User: A tryptophan on a helix is the most distinctive residue of this site, which belongs to a nuclear transport factor 2 family protein from Actinomycetota. The binder is a nanobody, and both chains are numbered sequentially, with no antibody scheme.

Target: MDDQALRALSDRLEIEAVLTRYAWAIDSKTFDGLDDVFAPDAFVDYTSAGGIKGDYPEVKAWLASVLPHFPAYQHFVTNKDIDVDGDTATSRSAFYNPMAQAADGGGVSLFFVGGEYHDKLTRTDKGWRITERIEKSVWTDGNVPAAPPA

Starting nanobody: QVQLQESGGGLVQAGGSLRLTCALSERASKFALLGWFRQPPGKEREFVASLNVHKEETHYTDSVKGRFTISRDNAENTLYLQMNSLKTEDTAVYYCAAALRAWGVGEKYYDYWGQGTQVTVSS

A model of the two together, with the target as the first chain:
């Protein structure tokens, strides 16, 4: 196996690991783990699912303010279409995100968010990092929750 | 702690204009949605207008379209409601509200609320 072929395989595996690392950081509510996913100056647009857009530090803070209100959720990041070109890459992935909320009268109710992440990535000294993420083609199902009490 | 404070209400003659102001204790970019609601005398609180902060999209209830304008000032963390061609049926307590997520237009989707300001339109 020549060195270029081995590097291409390694790059694809590392980019897959970045996408997986995102899901674990979000699902475990360890938002500082996102610093190993996004470049510090990345642009993130989550407006398709009703969120905000902006520079990574602002979006990280927003995620930390919204997501802890949900007792349980999971992000499944799948169907990855990765294209590596030297020190840059693109990725198109599907996400599926069942979310739990407390139900009226006790118990749990679920709602669902799905869509796509459209990512640009760059190789850095610390590995591959997302430099741009745009959420697209978002759908929801179930009873989208009211705002939590103040 | 997020706080919203309305001002600019008062007594106005029908056909007149009034501008409501909502001061936000946080930058508007922290929220996905900002809105105005009103509660007419003896009635339930109802939606008036919303602004999706990051998409810069507005939505209005039918009865105020063409007369009311929702806007904001990025530099001052301030939300406005410009109310023109006022009618007696616009008499209500007006509330500003903010939501971290733009998941719906009804009041149940808003996280933070002001205390309200009275608008009275006399004939």
């Amino acid at each position: 196996m020549d060195d270029q072929a081995l590097r291409a395989l390694s790059d694809r595996l590392e980019i897959e690991a970045v996408l997986t690392r995102y899901a674990w950081a979000i699902d475990s509510k360890t938002f500082d783990g996102l610093d190993d996913v996004f470049a510090p100056d990345a642009f993130v647009d989550y407006t398709s699912a009703g969120g905000i857009k902006g520079d990574y530090p602002e979006v990280k803070a927003w995620l930390a303010s919204v997501l802890p209100h949900f007792p349980a959720y999971q992000h499944f990041v799948t169907n990855k279409d990765i294209d590596v070109d030297g020190d840059t890459a693109t990725s198109r992935s599907a996400f599926y995100n069942p979310m739990a909320q407390a139900a009226d009268g006790g118990g749990v109710s679920l709602f669902f968010v799905g869509g796509e992440y459209h990512d640009k990535l760059t190789r850095t000294d610390k590995g591959w990092r997302i430099t741009e993420r745009i959420e697209k083609s978002v759908w929801t199902d179930g009873n989208v929750p009211a705002a939590p009490p103040a | 702690q997020v706080q919203l404070q309305e001002s600019g209400g008062g007594l106005v003659q029908a056909g007149g204009s009034l501008r409501l102001t909502c001061a936000l204790s946080e930058r508007a970019s922290k929220f996905a949605l900002l809105g105005w609601f009103r509660q007419p005398p003896g009635k339930e609180r109802e939606f008036v207008a919303s602004l999706n902060v990051h998409k810069e999209e507005t939505h209005y209830t039918d009865s105020v379209k063409g007369r009311f304008t929702i806007s904001r000032d990025n530099a001052e963390n301030t939300l406005y409601l410009q109310m023109n061609s006022l009618k007696t049926e616009d008499t209500a307590v007006y509330y500003c509200a903010a939501a971290l997520r733009a998941w719906g237009v009804g009041e149940k989707y808003y996280d933070y609320w002001g205390q309200g300001t009275q608008v009275t339109v006399s004939s």

How do they meet?

Reply: All structures and binding effects here are model predictions, not experimental findings. That tryptophan, the target's Trp62, hydrogen-bonds to the backbone of Leu100 in the nanobody's CDR3 loop. Further along CDR3, Ala102 pairs its backbone with the target's Gly50, while Trp103 bonds to the backbone of the target's Ala49 and lies against its Phe70, Phe111, Val144 and Pro145. In CDR2, His54 and Lys55 meet the target's Thr47.

User: What happens in the first step, with Leu100Ser and Arg101Met in CDR3?

Reply: The pair is predicted to impair binding severely. Both original residues rest against the target's Val66, whereas the variant has no reliable placement. Serine gives up leucine's greasy surface and methionine removes a charge, but their effects cannot be separated.

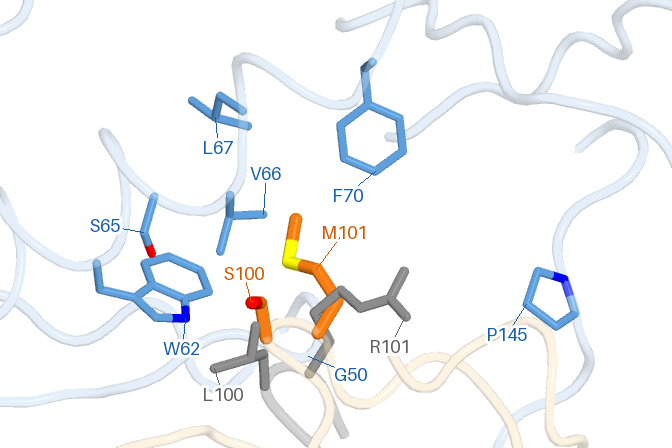
Leu100Ser and Arg101Met near the target's Trp62 and Val66, with old side chains gray, new ones orange and target residues blue. In every panel, a dashed line is a polar contact in that particular model; the text counts only contacts that most of the models share.

User: And Ser29Thr in CDR1 with His54Tyr in CDR2?

Reply: These are predicted to diminish binding greatly. Ser29 only grazes the target's Ile52 and Glu58, while His54 lies against its Thr47, Ile52 and Lys53 and bonds to the Lys53 backbone. Both replacements add bulk, but the resulting complex is too uncertain to show whether crowding is responsible.

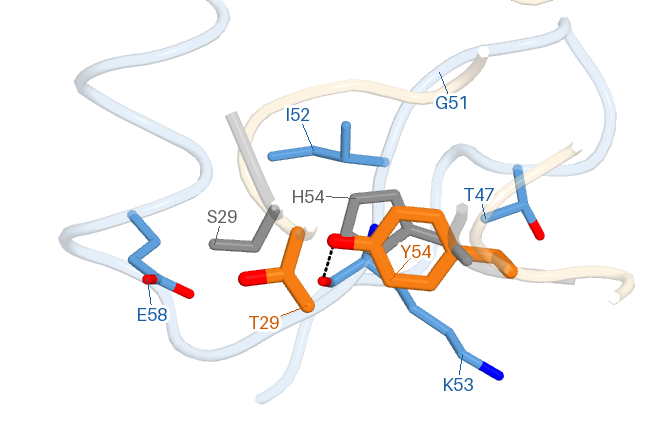
Ser29Thr and His54Tyr beside the target's Thr47, Ile52, Lys53 and Glu58.

User: What about Leu100Glu with Tyr109Gln, both in CDR3?

Reply: This step is predicted to impair binding heavily, and no dependable arrangement emerges. Leu100 covers the target's Val66 and Tyr109 its Pro145. Putting polar groups against those nonpolar surfaces is a plausible cost, though either replacement could dominate.

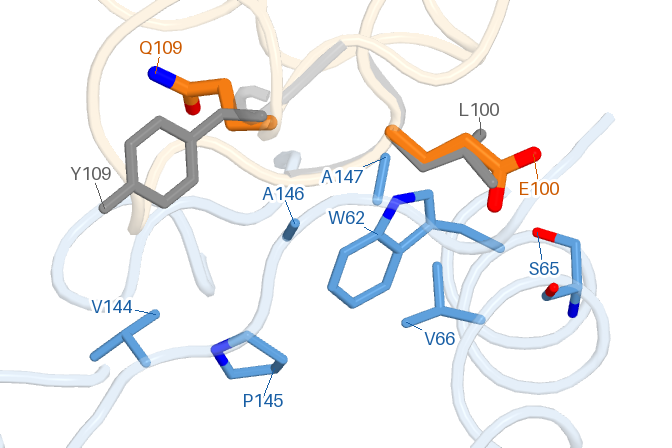
Leu100Glu and Tyr109Gln, overlaid on the earlier pose, near the target's Val66 and Pro145.

User: How do Ala102Gly and Asp111Lys in CDR3 fare?

Reply: Together they are predicted to diminish binding sharply. Ala102 nestles against the target's Gly50, Asp111 has no lasting contact, and the variant's position is unresolved. Glycine may loosen the loop, or the charge reversal may disturb it.

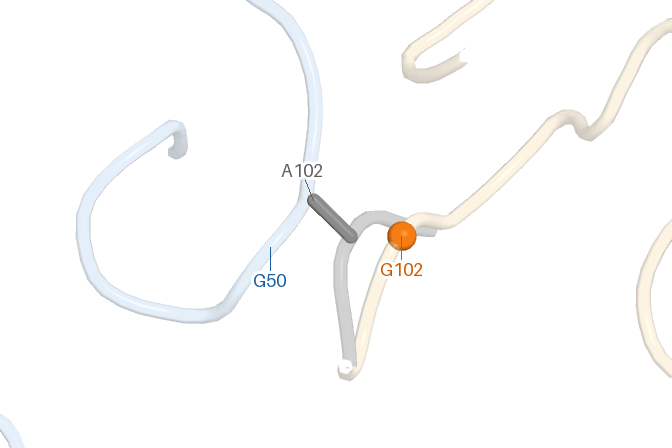
Ala102Gly beside the target's Gly50.

User: What does Asp111Tyr do alone?

Reply: It too is predicted to impair binding greatly, leaving no trustworthy pose. Since the aspartate has no stable partner on the target, lost contacts do not explain this. A large ring may fit poorly beside the target's C-terminal tail.

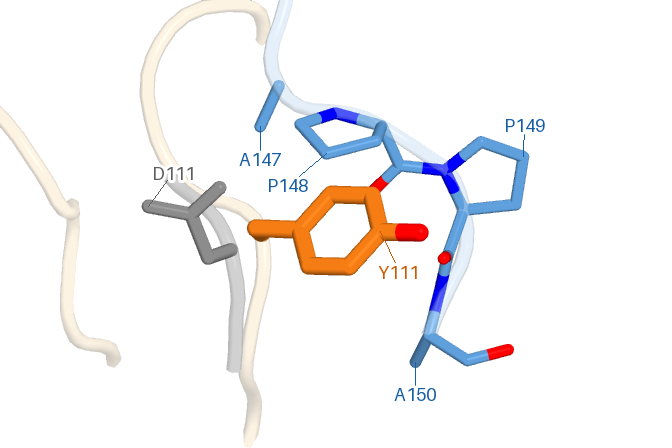
Asp111Tyr, overlaid on the earlier pose, near the target's Ala147 to Ala150.

User: And Arg101Phe in CDR3?

Reply: This replacement is predicted to improve binding, and it is carried forward. Arginine leans on the target's Val66, whereas phenylalanine settles against its Ala49, Gly50, Gly51 and Trp62. An uncharged ring probably suits that surface better, even though the nanobody's Trp103 loses its bond to the target's Ala49.

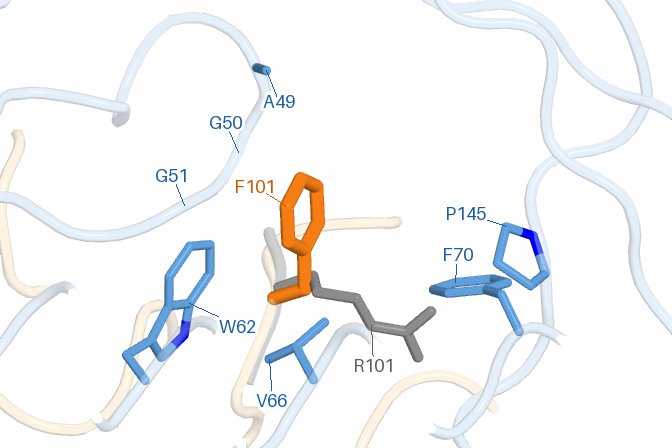
Arg101Phe among the target's Ala49, Gly50, Gly51, Trp62 and Val66.

User: Building on that, what about Phe101Leu?

Reply: Leucine is predicted to boost binding further, giving the best design so far. It leaves the target's Ala49 to Gly51 stretch and touches both Trp62 and Val66. The nanobody's Trp103 regains its bond to the target's Ala49, and Arg27 in CDR1 forms a salt bridge with the target's Glu58. A smaller hydrophobe seems to cover the helix without crowding the neighbouring loop.

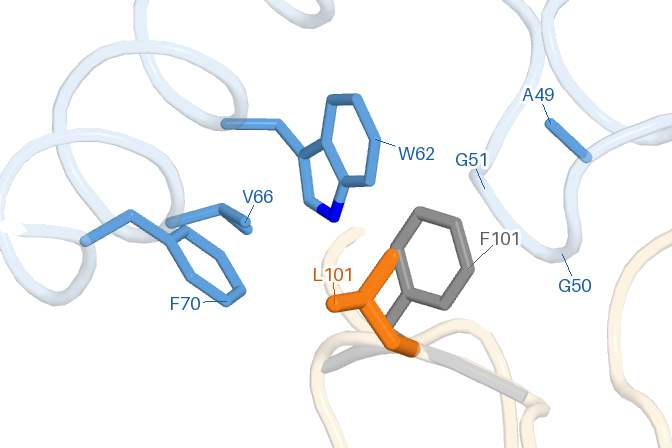
Phe101Leu between the target's Gly50, Trp62 and Val66.

User: What comes of Arg27Lys and Ala32Val in CDR1?

Reply: They are predicted to diminish binding markedly, so the Leu101 design stays. Lysine only brushes the target's Glu58, and the salt bridge is gone. Valine presses on the target's Gly50, Gly51 and Ile52, which alanine merely skims. That added contact could be crowding, but the loss cannot be assigned to either replacement.

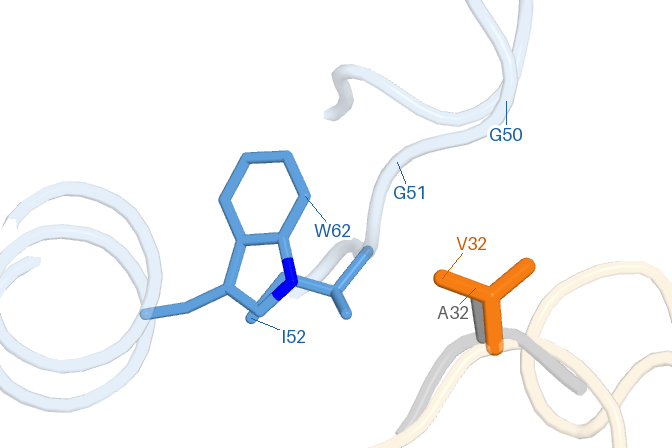
Ala32Val beside the target's Gly50, Gly51 and Ile52.

User: And Lys55Arg in CDR2 with Leu101Phe?

Reply: The combination is predicted to impair binding substantially. Arginine meets the target's Thr47 just as lysine does. Phenylalanine shifts back toward the target's Ala49 to Gly51, giving up Val66, and the nanobody's Trp103 again loses its backbone partner. This agrees with the earlier preference for leucine, although arginine may add to the cost.

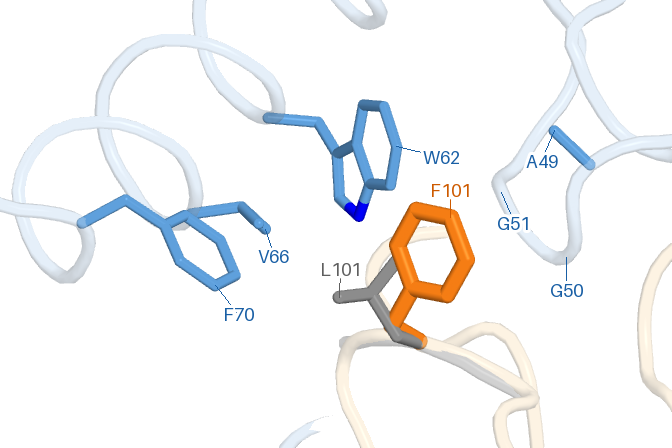
Leu101Phe near the target's Ala49, Gly50, Gly51, Trp62 and Val66.

User: What does Tyr112Val do, at the end of CDR3?

Reply: It is predicted to leave binding about the same, and it is not kept. Tyrosine touches the target's last residue, Ala150, while valine makes no persistent contact. The salt bridge from the nanobody's Arg27 also disappears, suggesting that neither interaction is essential.

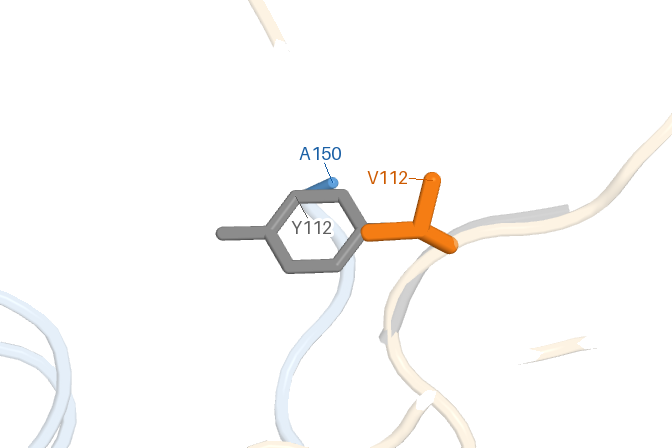
Tyr112Val near the target's Ala150.

User: And Tyr112Asn?

Reply: Predicted binding is again essentially unchanged, so tyrosine stays. Asparagine scarcely reaches the target's Ala150. With both a small hydrophobe and a polar amide tolerated, this position appears to contribute little.

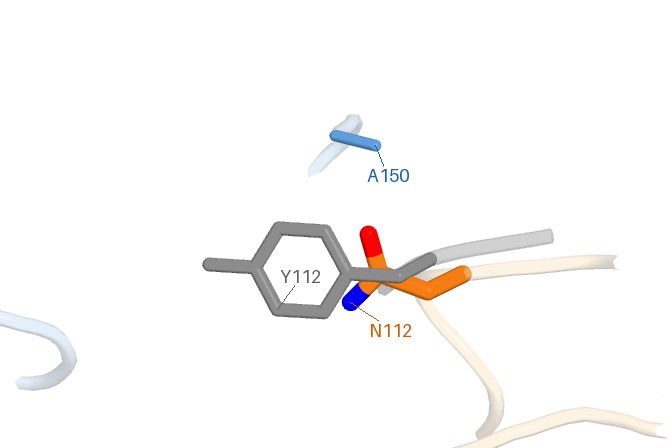
Tyr112Asn near the target's Ala150.

User: What about Leu100Ile?

Reply: Isoleucine is predicted to diminish binding greatly. It keeps the backbone bond to the target's Trp62 and the contact with Val66, but loses the contact with Ser65 that leucine has in the best design so far. The two side chains are isomers, so shape is the likely issue: isoleucine branches closer to the backbone and may follow the helix surface less well.

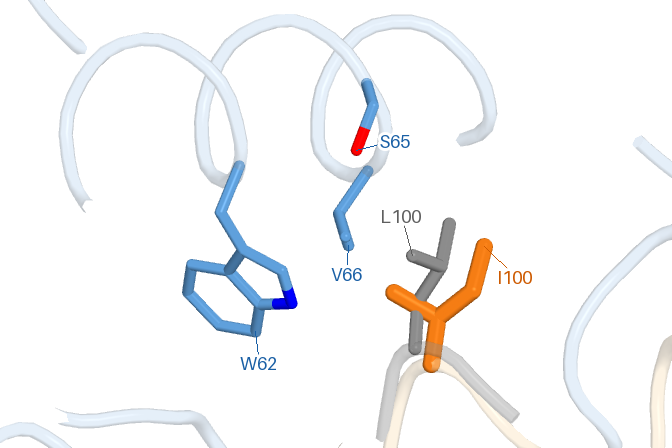
Leu100Ile against the target's Trp62, Ser65 and Val66.

User: How does His54Tyr fare by itself?

Reply: It is predicted to impair binding, and histidine stays. Tyrosine keeps the contacts with the target's Thr47, Ile52 and Lys53, and makes a bond to the Lys53 backbone that histidine lacks in the best design so far. However, the nanobody's Lys55 comes away from the target's Thr47, so the larger ring may displace its neighbour.

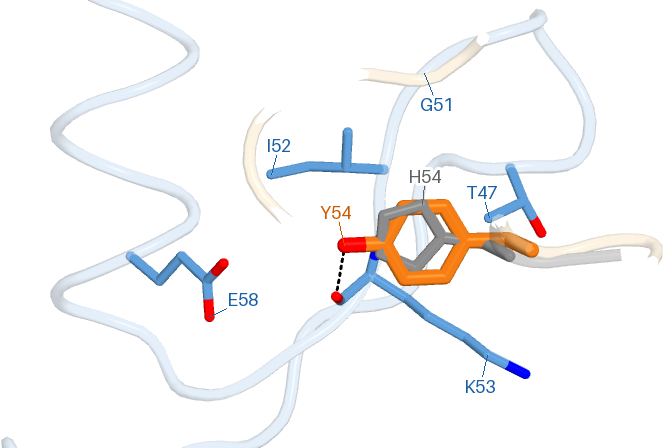
His54Tyr beside the target's Thr47, Ile52 and Lys53.

User: And Tyr110Trp in CDR3?

Reply: This is predicted to have little effect on binding and is not adopted. Neither ring holds a contact with the target, so the larger one presumably has nothing extra to cover.

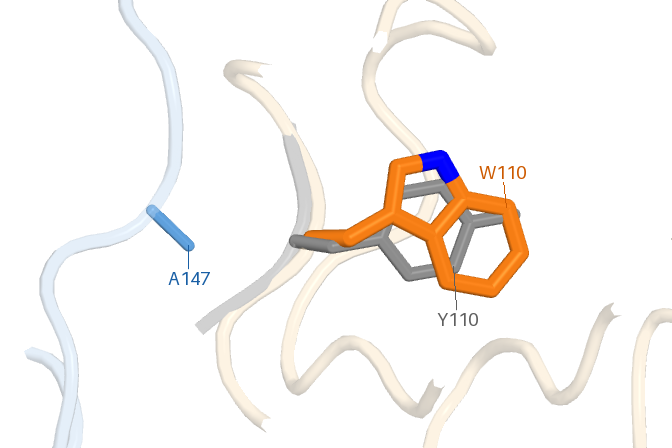
Tyr110Trp near the target's Ala147.

User: What happens with Lys30Arg in CDR1 and Asp111Ser in CDR3?

Reply: The pair is predicted to improve binding, and both replacements join the best design so far. Lys30 only skims the target's Ile52 and Trp62, whereas arginine hydrogen-bonds to its Ser65. Asp111 now hovers by the target's Ala147, Pro148 and Ala150, and serine bonds to the Pro148 backbone. A small hydroxyl can donate to a carbonyl where a carboxylate cannot, but either new bond could account for the gain.

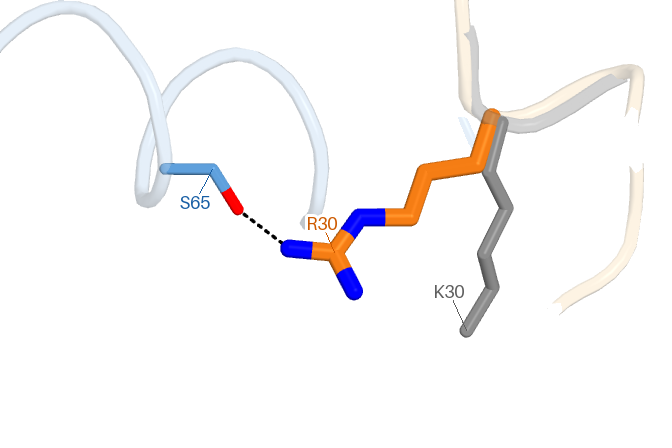
Lys30Arg beside the target's Ser65.

User: And Leu33Gln in CDR1?

Reply: It is predicted to make no real difference to binding, so leucine stays. Neither side chain engages the target. The nanobody's Ala32 gains contact with the target's Gly51 while His54 loses a bond to the target's Lys53 backbone, shifts that may offset each other.

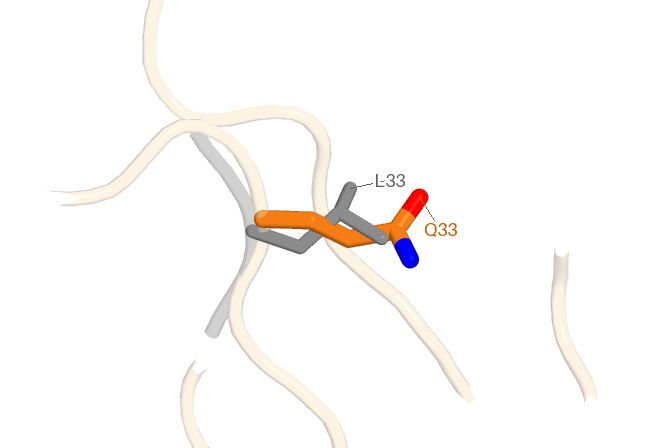
Leu33Gln, with no target residue close enough to be drawn.

User: Which design is best overall?

Reply: The one carrying Lys30Arg, Arg101Leu and Asp111Ser. It is predicted to bind far better than the starting nanobody, with a confidently modelled interface.

Final nanobody: QVQLQESGGGLVQAGGSLRLTCALSERASRFALLGWFRQPPGKEREFVASLNVHKEETHYTDSVKGRFTISRDNAENTLYLQMNSLKTEDTAVYYCAAALLAWGVGEKYYSYWGQGTQVTVSS

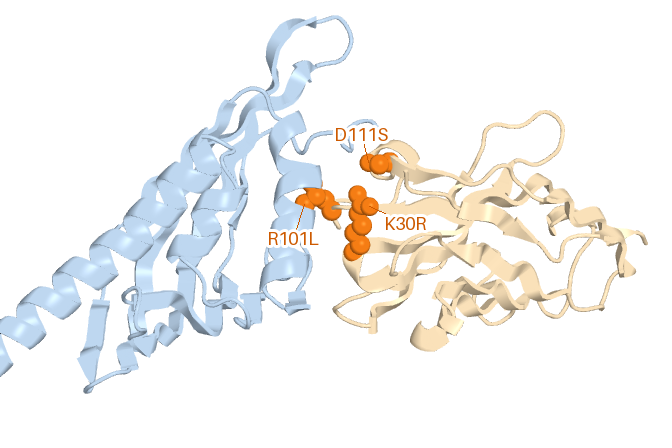
The whole final complex, with the target pale blue, the nanobody pale orange and the side chains that differ from the start as orange spheres.

User: What does this target want from a binder?

Reply: The predictions favor leucines at nanobody positions 100 and 101, covering the target's helix at Trp62, Ser65 and Val66. Beside them, Ala102 pairs with the target's Gly50 backbone and Trp103 fills the hydrophobic patch around its Phe70, Phe111, Val144 and Pro145. Trp103 is never varied, so its importance is inferred from contacts alone.

Around that core, they favor the compact His54 against the target's Thr47, Ile52 and Lys53, with Lys55 alongside. They also favor hydrogen-bond donors at the edges: Arg30 for the target's Ser65 and Ser111 for its Pro148 backbone, supported only as a pair. In the final model, the nanobody's Ser29 also bonds to the target's Glu58, and its Lys108 pairs backbones with the target's Ala147.

Nanobody positions 33, 110 and 112 tolerate the replacements tried. The predictions argue against isoleucine at 100, arginine or phenylalanine in place of Leu101, and tyrosine at 54 or 111. Polar residues at 100 and glycine at 102 also look risky, though they appear only alongside other replacements.